Scientist: The target is isochorismatase, possibly just one domain of it, and the site lies on its helices. The binder is a 91-residue minibinder.

Target sequence: MSQGKLIYDIADFYAEIAAILRITTEELAEFESPQEAGVDSVRLLTLSEKWRKRGIDVSFMELAERPGFTAWWELLSARMPVTECEHP

Starting binder: SDDEADAAFERFARLVREEFEEFLRLLADPGADPDDLARYARHARIYLREARGFAGYPRFAGRLAELRPLLRQWLRLYAQYRRRHRRGGGR

The two are predicted to dock like this:
């Protein structure tokens, strides 16, 4: 079973949000906030679960309190575990 | 998908109920930090707002109708707590 041994970066962050919204990252870039782009409560809970499964311990509430992509990325960056041997 | 929305709703409902139970426990504890109670009241407002995100899924309507009164009662209990503690010798 393969797993995410690669470092999760800001491009991965935007790609994951775009994927859950079923739009391109170019389309996502047109919006100022996740809510404006269409991240509803279902997507928000789904994203928080996906990030937690990666070891990025962010909660639904913490994301819901923050209004923008930059604040979300700052939260995720602060919660990323120190990578262990990420080089396969 | 319907499975994704079901899983999200079940997690949402669990979070609401678990945090309300914690709020009630803190409300009953004379040693509880007032800032913790305030934080849970802010969470209740956010949950009430985010409950609207499930309104596009008619199958959750009945269960949402059960959660909204709980969230409003949560805020009412906090307002009562605030009146008692601000008048009685706030911290």
């Amino acid at each position: 079973m393969s797993q995410g041994k690669l470092i999760y970066d800001i491009a991965d962050f935007y790609a994951e949000i775009a994927a859950i919204l079923r739009i391109t990252t170019e389309e996502l870039a047109e919006f100022e906030s996740p809510q404006e782009a269409g991240v509803d409560s279902v997507r928000l809970l789904t994203l928080s679960e996906k990030w937690r499964k990666r070891g990025i311990d962010v909660s639904f509430m913490e994301l819901a309190e923050r209004p923008g992509f930059t604040a979300w990325w700052e939260l995720l960056s602060a919660r990323m575990p120190v990578t262990e041997c990420e080089h396969p | 998908s319907d499975d994704e929305a079901d899983a999200a709703f079940e997690r949402f409902a669990r979070l609401v109920r678990e945090e309300f139970e914690e709020f009630l426990r803190l409300l009953a504890d004379p040693g509880a930090d007032p800032d913790d109670l305030a934080r849970y009241a802010r969470h209740a407002r956010i949950y009430l707002r985010e409950a609207r995100g499930f309104a596009g899924y008619p199958r959750f309507a009945g269960r949402l109708a059960e959660l909204r009164p709980l969230l409003r009662q949560w805020l009412r209990l906090y307002a009562q707590y605030r009146r008692r503690h601000r008048r009685g010798g706030g911290r």

Colleague: The site includes the target's hydrophobic V42, L44, L45, F60, M61 and A64, alongside polar S41, T46, S48, E49 and E65. All structures and effects on binding here are computed predictions, plausible but unmeasured.

Scientist: What does R11->L + G90->R do to the binder?

Colleague: It is predicted to be beneficial and becomes the best design so far. In helix 1, R11 touches the target's L45 and forms a salt bridge with E49, but sits near the target's positively charged R52. Leucine lies against L45 and E49 without that repulsion. Loop position 90 has no stable contact either way, so leucine is the likelier cause.

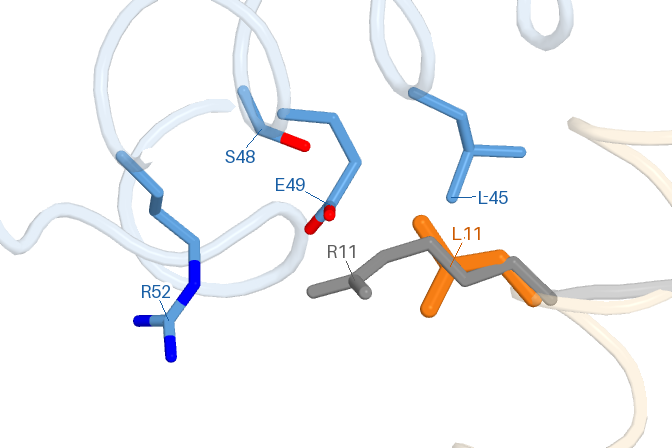
R11->L beside the target's L45, S48, E49 and R52, with the old side chain gray, the new one orange and target residues blue. Dashes in these pictures mark polar contacts in a single prediction; the discussion ignores those that don't recur across predictions.

Scientist: And E50->H + Y57->A?

Colleague: The predicted effect is neutral, so neither is kept. In helix 2, histidine preserves glutamate's hydrogen bonds to the target's S41 and its contact with F60. Alanine loses loop residue Y57's contact with the target's V42, and the binder's R49 loses a hydrogen bond to the target's A64 backbone. Closer packing of histidine against S41 may offset those losses.

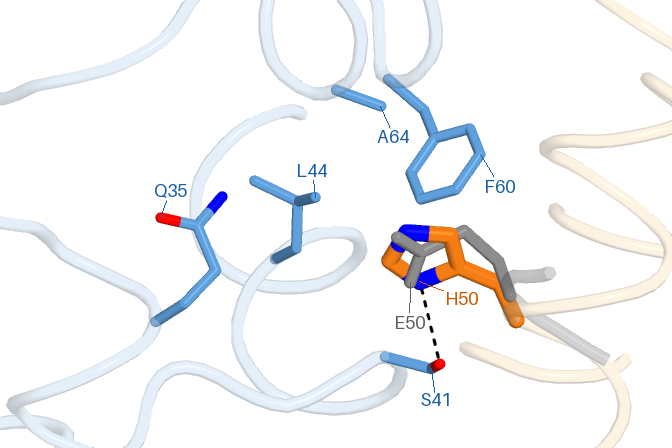
E50->H with the target's Q35, S41, L44, F60 and A64.

Scientist: How does A8->G + F54->M fare?

Colleague: It is predicted to be strongly deleterious and is dropped. A8, in helix 1, rests against the target's V42 and L45, whereas glycine only grazes L45. F54, in helix 2, covers S41, V42 and L45, whereas methionine misses V42. The binder's A5, L11 and L15 also lose contacts. Both substitutions thin the hydrophobic cover, and glycine may loosen the helix.

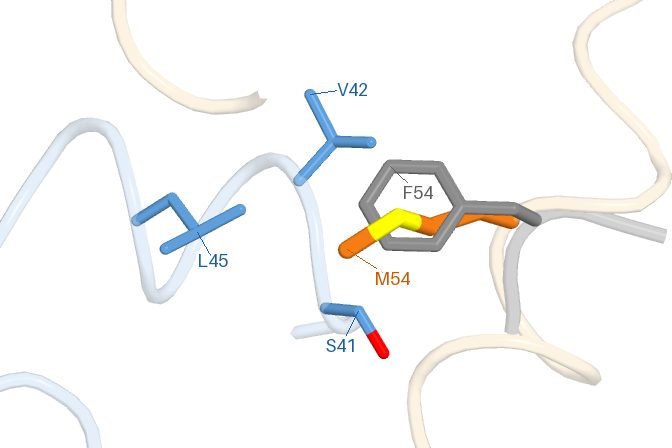
F54->M with the target's S41, V42 and L45.

Scientist: What about H43->R + E50->Q?

Colleague: That variant is predicted to be deleterious and is set aside. In helix 2, arginine keeps H43's contact with the target's M61 and replaces its hydrogen bond to E65 with a salt bridge. Glutamine makes the same contacts as E50. These changes don't explain the decline.

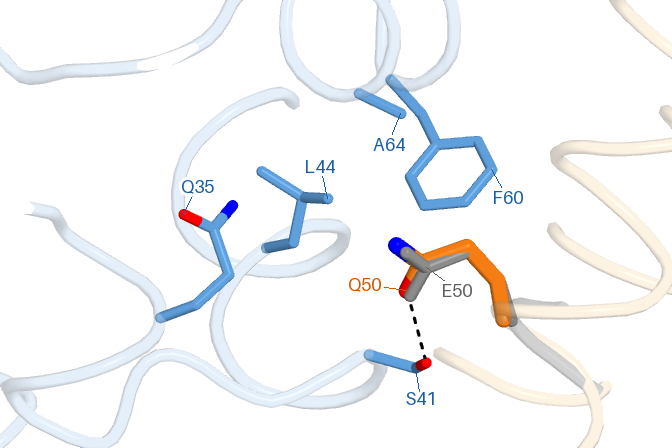
E50->Q with the target's Q35, S41, L44, F60 and A64.

Scientist: And E4->D + F54->A?

Colleague: The prediction is strongly deleterious, and the binder can no longer be placed reliably, so both are discarded. E4, in helix 1, only brushes the target's V42 and T46. Losing the F54 ring over S41, V42 and L45 probably matters more, though the substitutions aren't separated.

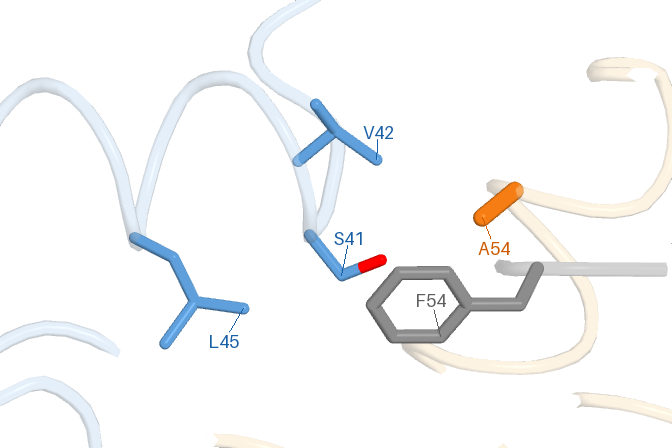
F54->A with the target's S41, V42 and L45.

Scientist: What comes of E50->F + A55->E?

Colleague: This pair is predicted to be beneficial, giving a new best design so far. Phenylalanine gives up one hydrogen bond to the target's S41 but keeps the backbone one, and its ring meets S41, L44, F60 and A64. The binder's R49 loses its bond to A64. Position 55, also in helix 2, makes no lasting contact, so I infer that the ring helps by filling a largely hydrophobic patch.

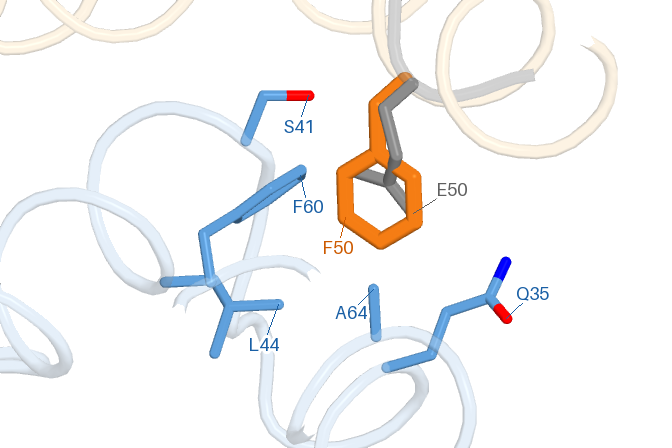
E50->F with the target's Q35, S41, L44, F60 and A64.

Scientist: How about H43->W + Y47->L?

Colleague: Together they are predicted to be strongly deleterious and are not kept. Tryptophan still touches the target's M61 and hydrogen-bonds to E65, while leucine, a turn along helix 2, touches F60 and M61 as tyrosine does. With the same partners, the cause is unclear, though the new shapes may fit less well.

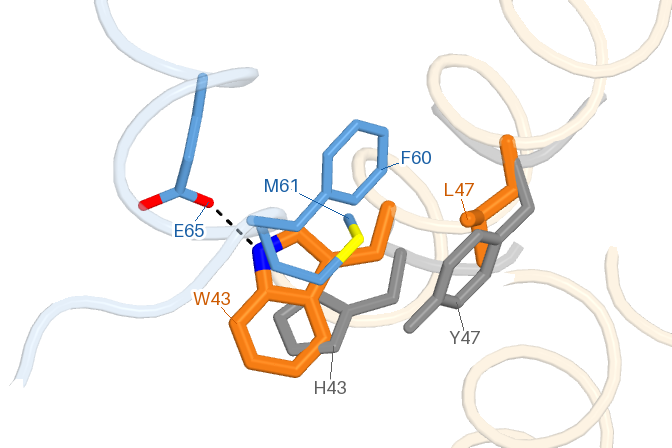
H43->W + Y47->L with the target's F60, M61 and E65.

Scientist: What if L11->R restores the original residue?

Colleague: The reversal is predicted to be deleterious, so leucine stays. Arginine regains the salt bridge with the target's E49 and still touches L45. This isolates position 11: a hydrophobic side chain apparently suits it better than an ion pair, perhaps because exposed charges are already well satisfied by water.

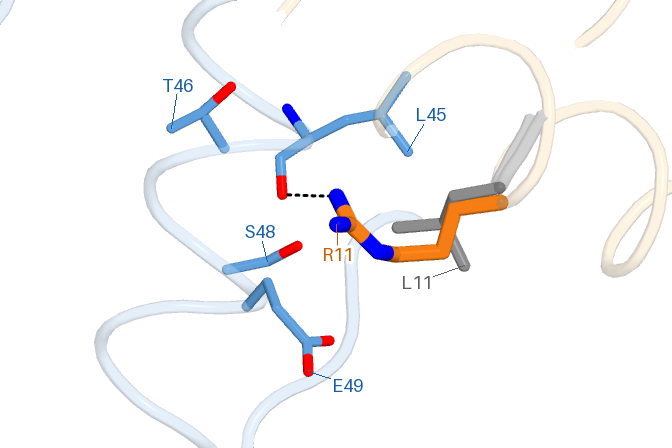
L11->R with the target's L45, T46, S48 and E49.

Scientist: And A8->R?

Colleague: It is predicted to be strongly deleterious, and alanine remains. Arginine touches the target's T46 as well as V42 and L45, but the binder's A5 loses V42. A long, charged side chain probably crowds a spot where a methyl group lets the helices sit close.

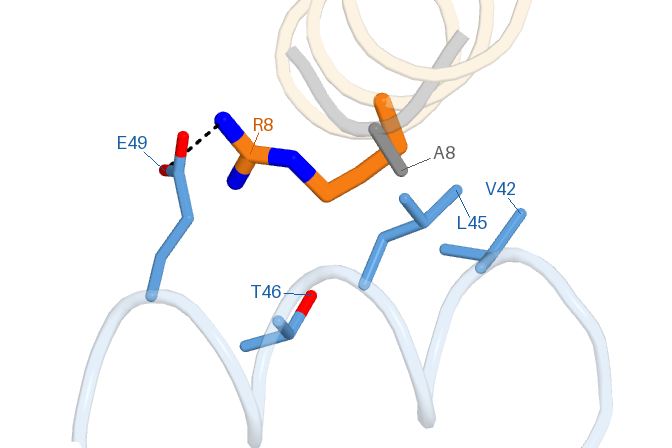
A8->R with the target's V42, L45, T46 and E49.

Scientist: What does L15->R do?

Colleague: This substitution is predicted to be strongly deleterious and is dropped. L15, in helix 1, lies against the target's F60. Arginine still reaches F60, but brings positive charge near the target's R52, while the binder's A5 loses V42 and F54 loses S41. Repulsion and poorer hydrophobic packing could both contribute.

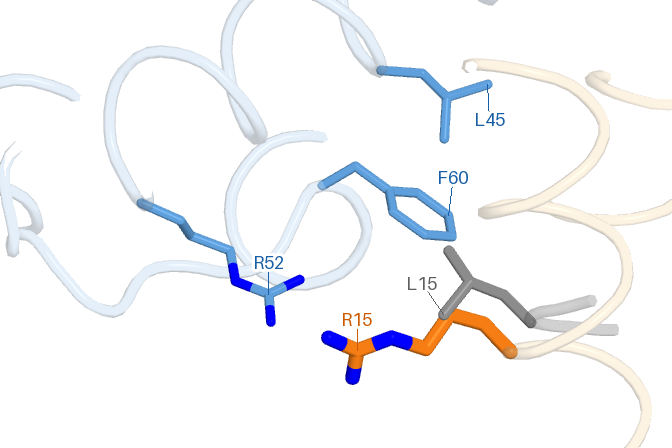
L15->R with the target's L45, R52 and F60.

Scientist: And P69->A?

Colleague: It is predicted to be beneficial and joins the best design so far. Neither residue makes a stable target contact from this position in helix 3, so contacts don't explain the gain. Proline lacks a backbone amide hydrogen, and alanine may make the helix more regular.

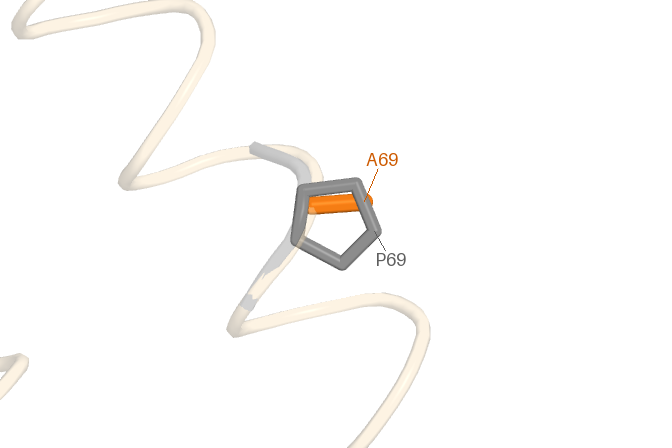
P69->A, with no target residue close enough to be drawn.

Scientist: How does L15->M + Y47->E turn out?

Colleague: The predicted effect is strongly deleterious, so neither carries forward. Methionine keeps leucine's contact with the target's F60. Glutamate keeps tyrosine's contact with M61 but loses F60, and the binder's L11 loses L45. Replacing a ring with a charge beside hydrophobic residues is a plausible cause, though methionine may contribute.

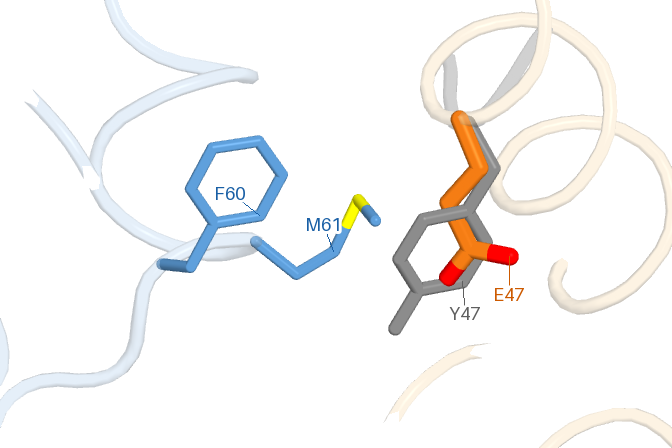
Y47->E with the target's F60 and M61.

Scientist: What about I46->V?

Colleague: It is predicted to be neutral, and isoleucine stays. I46, in helix 2, touches the target's M61 and E65. The shorter valine keeps only M61, and the binder's H43 loses its hydrogen bond to E65. That suggests these E65 contacts contribute little.

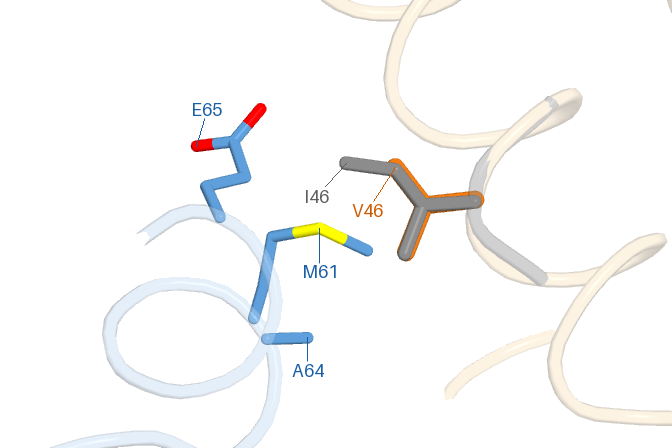
I46->V with the target's M61, A64 and E65.

Scientist: And A8->Q + L11->N?

Colleague: This variant is predicted to be deleterious and is left behind. Glutamine keeps alanine's contacts with the target's V42 and L45 and adds a hydrogen bond to E49. Asparagine only skims L45, where leucine meets both L45 and E49, and the binder's F54 loses L45 too. New hydrogen bonds, including one from the binder's E4 to the target's T46, seem not to repay the lost cover over L45.

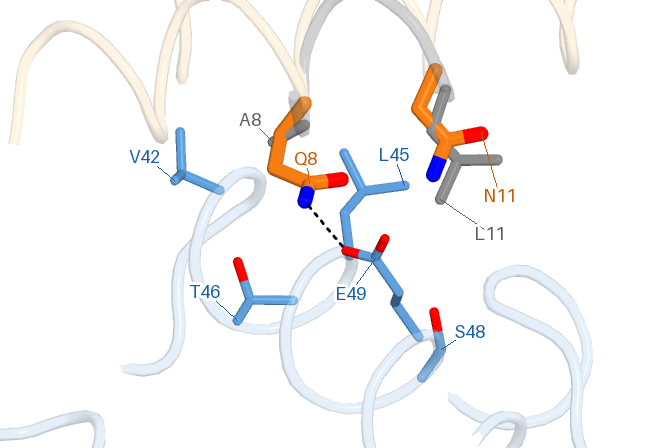
A8->Q + L11->N with the target's V42, L45, T46, S48 and E49.

Scientist: What happens with L15->K + E19->M?

Colleague: They are predicted to be strongly deleterious and are discarded. Lysine retains contact with the target's F60, while methionine, further along helix 1, loses E19's faint contact with M61. As with arginine, a charge at position 15 may suit F60 poorly, but lysine isn't tested alone.

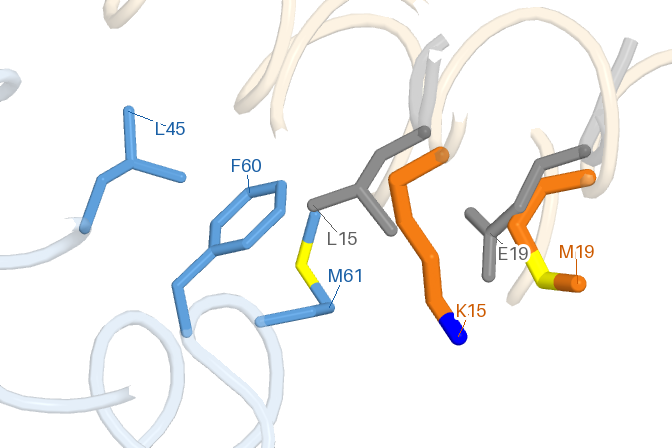
L15->K + E19->M with the target's L45, F60 and M61.

Scientist: And Q73->H?

Colleague: The prediction is neutral, so glutamine stays. Neither side chain holds a target contact from this spot in helix 3, which fits the lack of change.

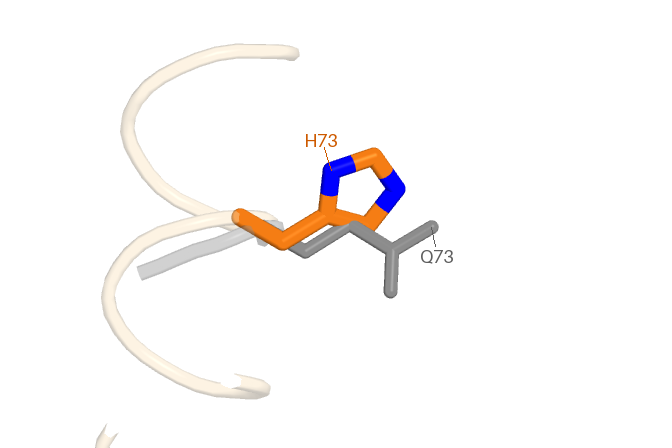
Q73->H, with no target residue near enough to be drawn.

Scientist: Which design is best overall?

Colleague: The one carrying R11->L + E50->F + A55->E + P69->A + G90->R. It is predicted to be much better than the start, with a confidently modelled interface.

Final binder: SDDEADAAFELFARLVREEFEEFLRLLADPGADPDDLARYARHARIYLRFARGFEGYPRFAGRLAELRALLRQWLRLYAQYRRRHRRGGRR

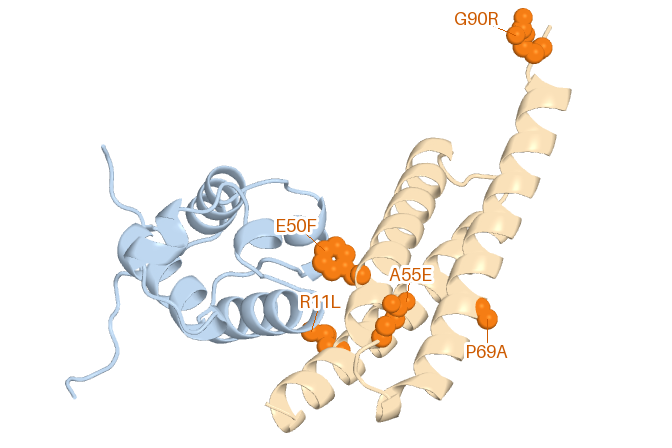
The whole final complex, with the target pale blue, the binder pale orange and side chains that differ from the start as orange spheres.

Scientist: So what does this target want from a binder?

Colleague: The predictions favor hydrophobic cover from two helices. On helix 1, that means a small alanine at 8 against the target's V42 and L45, leucine at 11 and F12 over L45, and leucine at 15 against F60.

On helix 2, they favor aromatic rings: Y47 against the target's F60 and M61, F50 among S41, L44, F60 and A64, and F54 over S41, V42 and L45, though the evidence for each comes from paired substitutions. The binder's H43 and I46 cover M61, with valine tolerated at 46. Away from the interface, alanine is preferred to proline at 69.

The predictions argue against arginine at 8, 11 or 15 and, less directly, against shrinking F54 or replacing Y47. Avoid trading hydrophobic fit for an extra salt bridge or hydrogen bond.